The binder covers a mostly helical surface of dihydroorotase from Paenibacillus larvae, where leucine, valine and aromatic side chains lie among histidines and charged residues. It is an 89-residue minibinder that meets this surface chiefly through its third helix.

Target sequence: MQSADSLIQDIMAGVKVPVQDPVPLRCLLEQTYKVAEELKLNLTLSRWIALGNHYAAMINRLQAGDKLPPVEEEAFNEISAAAEEASAFVLRSYHEQLKLNIDRTEIFLLAVHFEAALQW

Starting binder sequence: MPEYEKIKAKARKAIKVVQETASRGAPKKERKKVAKEMGKIAEKLMKEAKKVKKEAMGMGKKKREEVERELRKAILFVFLLLAIILSLV

In silico complex, binder last:
């Protein structure tokens, strides 16, 4: 089994969405590794790279001050509490560093990745 | 429900297309075109899922529950596809 550091290095090498500073991306992936182990998520390298691209796009959105449209709360009916909580956990430190409240839409979109990984 | 199964298979392929487009570092114009095309697949999957739900209303309780579980997976596929599309734009 590959070490966490080695895996994260491989993921970051595959991420193509550009970021100015790789440190926040690495931190988000490290938090993701923790929740992936706790929830026993089935993540292939390609799914990890999809998460990396998602984080890179999110980082760029938040740095530009761009906001996604609000998500209807009914959409959360498809998200387990575990996936929602894992999403909020991963996003918390980055949003706190930026002095931002966590956007419900950002929680939802990441939770979809986690929920899909719980089911497939 | 053959149309539902067809569009579900297409949606699985669409996830891979979006991931490959992002992984290649495709130009912004291509990324937006891919996002638009994959959004149409998500729309069609949702439409076909609603038809399957409507048809299941006339079925027995066990069958309705099985169909409902399948439809929740389909809705999750739509959400995943949309979430991944955002990495292109």
């Amino acid at each position: 089994m590959q070490s966490a550091d080695s895996l994260i290095q491989d993921i970051m090498a595959g991420v193509k969405v550009p970021v100015q500073d790789p440190v926040p991306l690495r931190c988000l992936l490290e938090q993701t590794y923790k929740v992936a182990e706790e929830l026993k998520l089935n993540l292939t390298l390609s799914r990890w790279i999809a998460l990396g691209n998602h984080y890179a796009a999110m980082i760029n959105r938040l740095q530009a001050g761009d906001k996604l449209p609000p998500v209807e709360e009914e959409a959360f009916n498809e998200i387990s509490a575990a996936a929602e909580e894992a999403s909020a956990f991963v996003l918390r430190s980055y949003h706190e560093q930026l002095k931002l409240n966590i956007d419900r839409t950002e929680i939802f979109l990441l939770a979809v990745h986690f929920e899909a990984a719980l089911q497939w | 429900m053959p149309e539902y199964e067809k569009i579900k298979a297409k949606a699985r392929k669409a996830i891979k297309v979006v991931q490959e487009t992002a992984s290649r570092g495709a130009p912004k114009k291509e990324r937006k075109k891919v996002a638009k095309e994959m959004g149409k697949i998500a729309e069609k999957l949702m439409k076909e899922a609603k038809k399957v739900k409507k048809e299941a209303m006339g079925m027995g309780k066990k069958k309705r529950e099985e169909v409902e579980r399948e439809l929740r997976k389909a809705i999750l596929f739509v959400f995943l596809l949309l979430a991944i599309i955002l990495s292109l734009v």

All structures and effects here are computed rather than measured, and come from comparing how well the predicted interfaces rate. Each trial mutates the parent, meaning the best design so far, and is judged against it.

## Trial 1: L80V

L80V, in the binder's third helix, ranks far worse than the starting design. The leucine rests against target residues V112, H113 and W120, whereas with valine the binder cannot be placed reliably on the target. Valine is shorter and branches next to the backbone, so it may fail to reach across this patch.

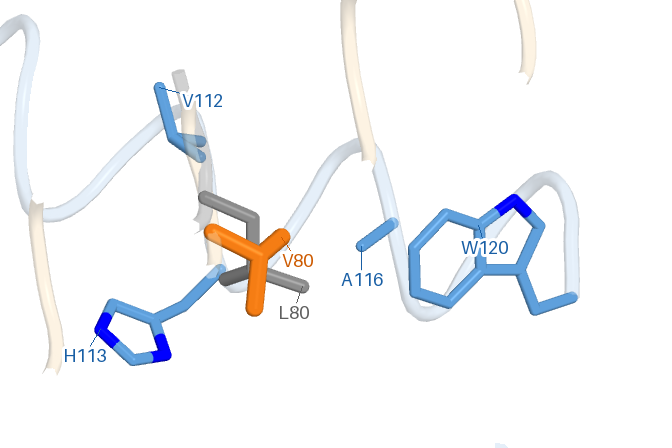
L80V beside target V112, H113, A116 and W120, with the old side chain in gray, the new one in orange and the target's residues in blue. Throughout, dashed lines are the polar contacts of just the one model drawn; a bond that most other predictions lack is treated as absent in the text.

## Trial 2: L86A

L86A, near the end of the same helix, is predicted to strengthen binding greatly. The leucine lies against target L68 and L109. Alanine gives up that packing, but its backbone forms a hydrogen bond with target R61, while binder A83 gains a backbone hydrogen bond to target H54 and contact with V112. Removing bulk probably lets the helix settle more closely onto the surface. This variant becomes the parent.

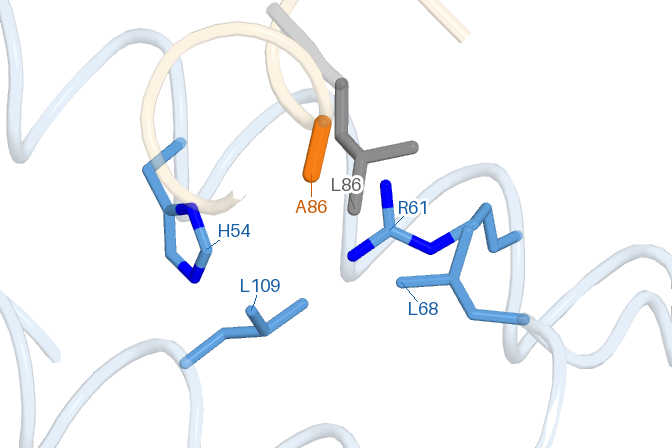
L86A with target H54, R61, L68 and L109.

## Trial 3: A86Q

With A86Q the design ranks worse, so alanine stays. Glutamine only grazes target A57, R61, L68 and L109, and the backbone bond to R61 disappears. Binder A83 loses its hold on target H54 and V112, although binder I84 picks up target H113. A long side chain here seems to shift the helix, much as leucine does.

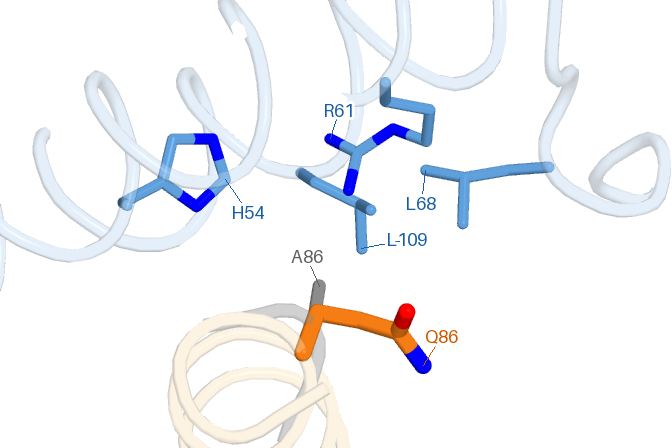
A86Q among target H54, R61, L68 and L109.

## Trial 4: A83L

A83L is predicted to weaken binding sharply. In the parent, this third-helix alanine sits against target L109 and V112, with its backbone bonded to H54. The leucine variant yields no dependable model of the complex. The likely reason is that the site, though hydrophobic, has room for little more than a methyl group.

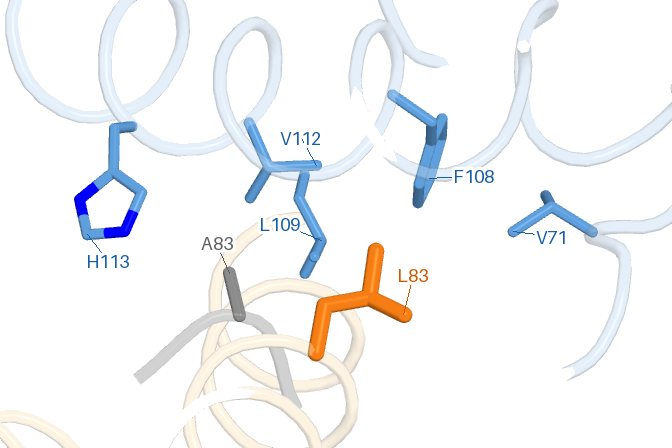
A83L with target V71, F108, L109, V112 and H113.

## Trial 5: A83V

A83V, a smaller increase in size, ranks far worse than the parent. Valine keeps contact with target L109 and V112 and adds H113, but the backbone bond to H54 is lost, as is the one between binder A86 and target R61. Even this much extra bulk may prop the helix away from its preferred position.

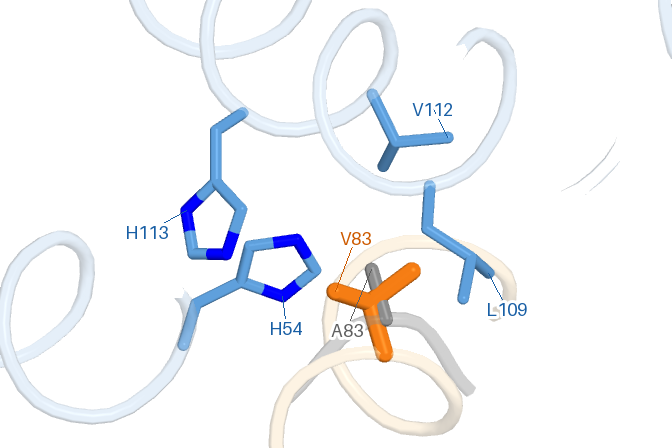
A83V beside target H54, L109, V112 and H113.

## Trial 6: S87E

S87E, at the end of the third helix, brings a large drop in rank. Serine contacts target N53 and forms a hydrogen bond with the backbone of H54. Glutamate lies against these residues without making that bond. Further along the helix, binder A83 loses target H54 and V112, and binder L80 loses target A116. The longer, charged side chain appears to disturb the fit well beyond its own site.

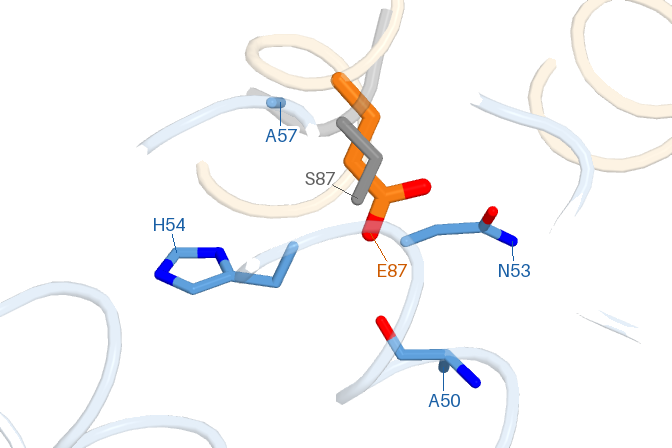
S87E with target A50, N53, H54 and A57.

## Trial 7: A22L and F77L

Together, A22L in the first helix and F77L in the third rank better, and both are carried forward. Binder residue 22 brushes target K16 and N53 before and after, and as leucine it also skims V17. Binder residue 77 leans on target W120 in either form. These small differences do not explain the gain, and neither mutation can be credited alone.

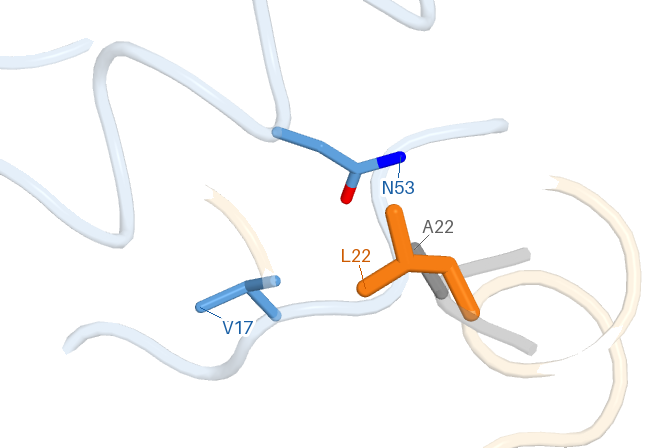
A22L near target V17 and N53.

## Trial 8: L80Y

L80Y is predicted to strengthen binding, and the variant becomes the new parent. The leucine it replaces contacts target V112, A116 and W120 at this stage. Tyrosine keeps all of these and also reaches H113. A broad aromatic ring plausibly covers more of a patch lined by histidine and tryptophan. Taken with the valine result, this suggests that the position rewards reach.

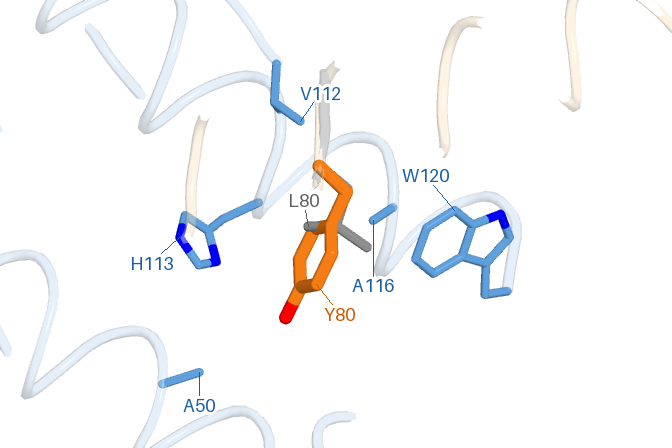
L80Y among target A50, V112, H113, A116 and W120.

## Trial 9: A83Q

The A83Q variant ranks far worse. Glutamine retains the backbone bond to target H54, adds a side-chain hydrogen bond to it and still touches L109, but no longer meets V112. Elsewhere, binder R72 gains a salt bridge with target E115 and a hydrogen bond to the backbone of E78, and binder A86 meets target L68. However, binder Y80 loses target V112, and binder L76 loses target Q119 and W120. The added polar contacts apparently cannot repay the disturbed packing.

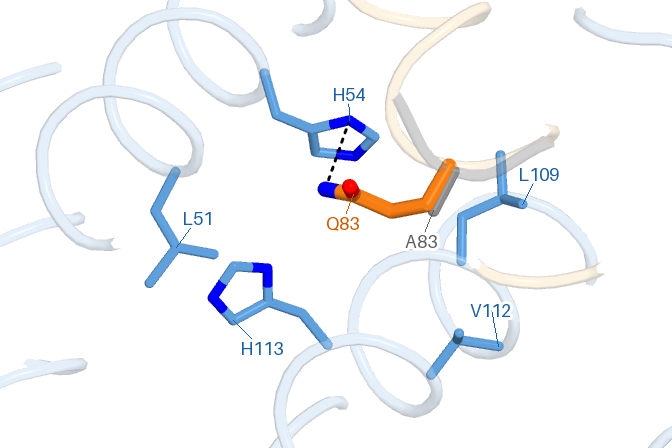
A83Q with target L51, H54, L109, V112 and H113.

## Trial 10: S87Y

For S87Y, the prediction is much weaker binding. Tyrosine spreads over target A50, N53 and H54, and its hydrogen bond goes to the backbone of A50 instead of that of H54. Binder A83 loses its contacts with target H54 and V112, just as it does with S87E. Since such different side chains have the same effect, size is the probable cause.

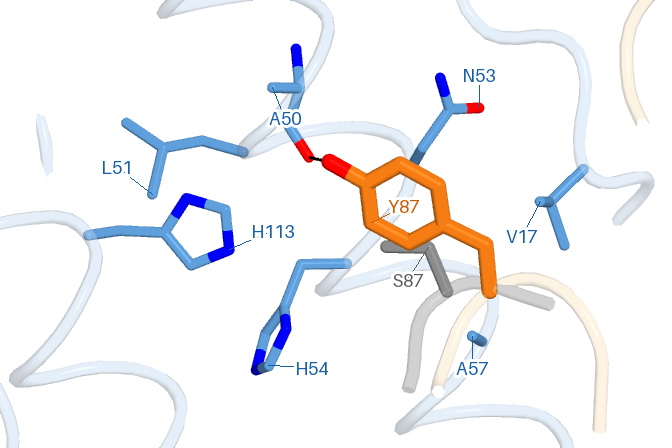
S87Y beside target residues including A50, N53, H54 and A57.

## Trial 11: R31I and L76K

R31I in the second helix, paired with L76K in the third, ranks worse than the parent. Binder R31 makes only glancing contact with target P18, and isoleucine makes no lasting contact at all. Binder L76 nestles against target E115, Q119 and W120; lysine keeps W120 and forms a salt bridge with E115, but lets go of Q119. An ion pair may be a poor exchange for leucine's packing, though the effects of the two mutations cannot be separated.

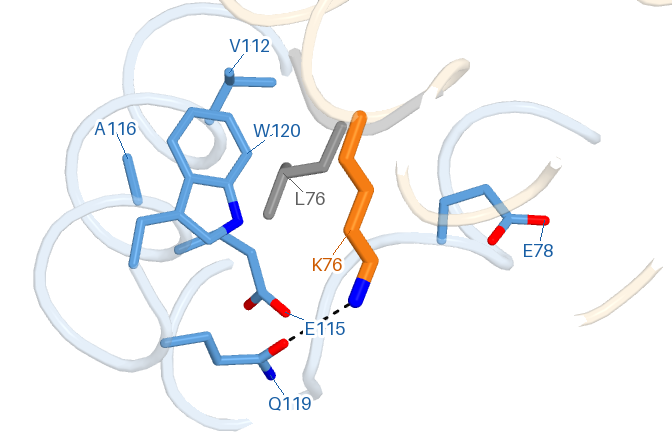
L76K with target E78, V112, E115, A116, Q119 and W120.

## Trial 12: A86T

A86T leaves the ranking about the same, and the parent keeps alanine. Threonine gains contact with target L68, while the backbone bond to R61 is lost, along with the bond from binder A83 to target H54. The position seems to accept a compact side chain more readily than leucine or glutamine, and these hydrogen bonds do not appear indispensable.

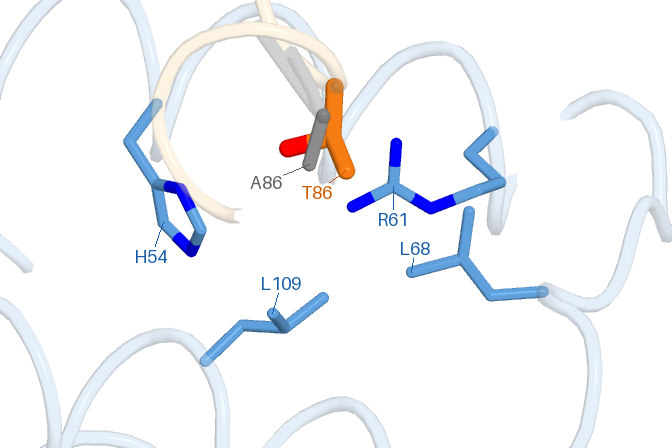
A86T beside target H54, R61, L68 and L109.

## Trial 13: R72K

Predicted binding is essentially unchanged by R72K, in the third helix, and the mutation is not kept. Arginine only skims target E78, whereas lysine forms a salt bridge with it. At the edge of an interface, water competes for charged groups, which may be why the new pairing brings no clear benefit.

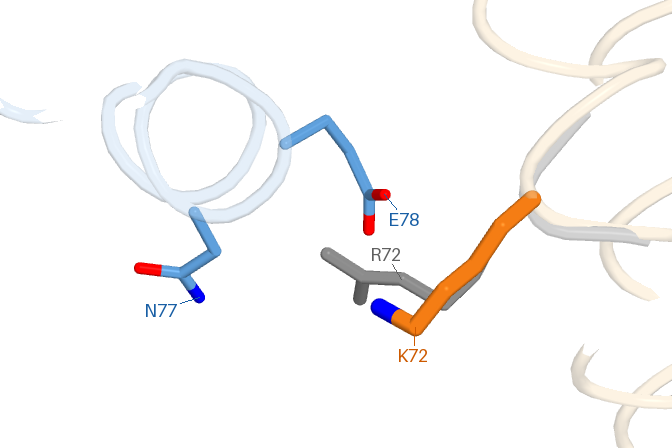
R72K near target N77 and E78.

## Trial 14: K10R and F79L

The combination of K10R and F79L ranks about level with the parent, and neither is carried forward. Binder residue 10, in the first helix, has no persistent contact with the target in either form. In the third helix, F79 lies against target A75, E78, F108 and V112, and leucine keeps all but A75. The bond from binder A83 to target H54 also disappears. Leucine seems to preserve enough hydrophobic contact, although it is not tested alone.

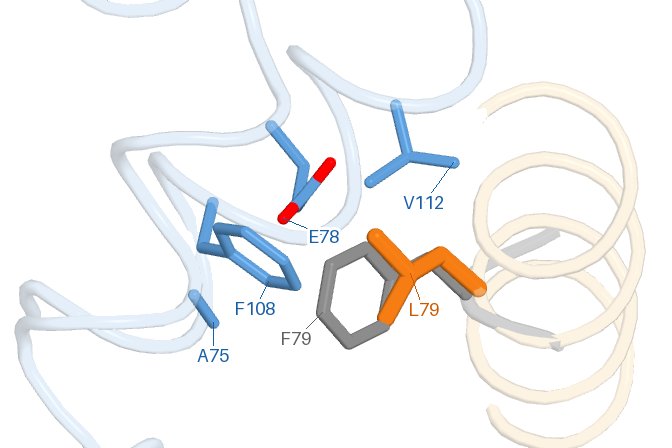
F79L with target A75, E78, F108 and V112.

## Trial 15: L22Y

L22Y makes no appreciable difference to the ranking, so leucine remains. Its light contacts with target K16, V17 and N53 give way to firmer packing of the tyrosine against A50 and N53. The closer contact earns no evident advantage, which suggests that this first-helix position is peripheral.

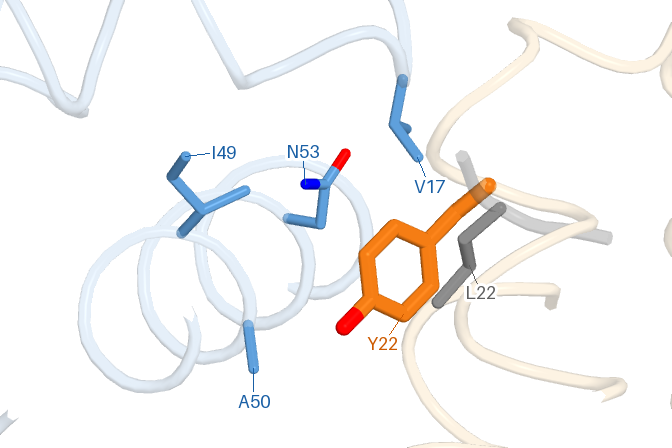
L22Y beside target V17, I49, A50 and N53.

## Trial 16: R72L and A83M

R72L and A83M together are predicted to weaken binding greatly. Binder residue 72 just grazes target E78, whether as arginine or leucine. Methionine at 83 contacts target V112 and H113 but loses L109 and the backbone bond to H54. Binder L76 also parts from target E115 and Q119, and binder L77 from target W120. Crowding at 83 would match the other substitutions there, but this trial does not isolate it.

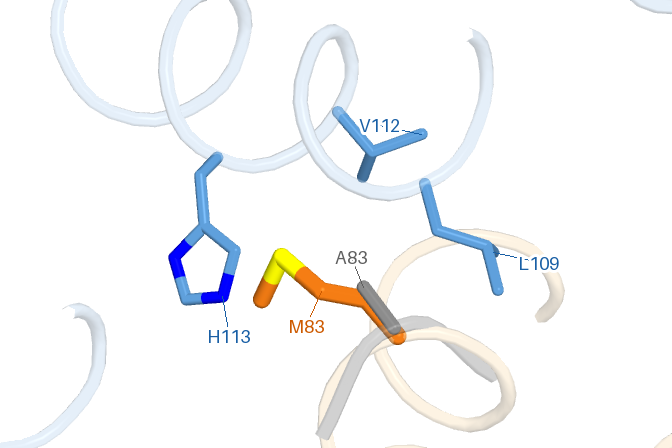
A83M with target L109, V112 and H113.

## The resulting design

The best design is the one from trial 8. It carries A22L, F77L, L80Y and L86A, ranks far better than the start, and has a confidently predicted interface.

Final binder sequence: MPEYEKIKAKARKAIKVVQETLSRGAPKKERKKVAKEMGKIAEKLMKEAKKVKKEAMGMGKKKREEVERELRKAILLVFYLLAIIASLV

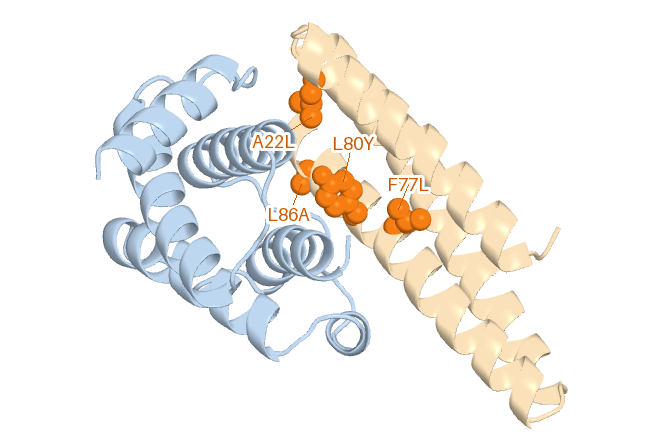
The whole final complex, with the target in pale blue, the binder in pale orange and the side chains that differ from the start as orange spheres.

## What the target asks of a binder

The predictions favor a helix with large side chains along one stretch and small ones along the next. In the bulky stretch, binder I75 rests on target E78, and binder F79 covers target A75, E78, F108 and V112. Binder L76, L77 and Y80 gather around target W120. Position 80 does best with a long, broad side chain: tyrosine ranks above leucine, and valine far below. Leucine appears acceptable at 79, while lysine at 76 is suspect, on the evidence of a paired mutation only.

Where the helix passes target N53, H54, R61 and L109, the predictions favor a close approach through small side chains. Binder position 83 calls for alanine, 86 for alanine or the compact threonine, and 87 for serine, which can bond to the target's backbone. Binder positions 22 and 72 are more permissive. Binder K50 forms a salt bridge with target E72 in the final model, but no trial tests its worth.

The changes to avoid are shortening the side chain at 80, enlarging those at 83 or 87, and placing a long one at 86. On this surface, a bigger residue that gains local contacts at the expense of the helix's overall fit is predicted to weaken binding.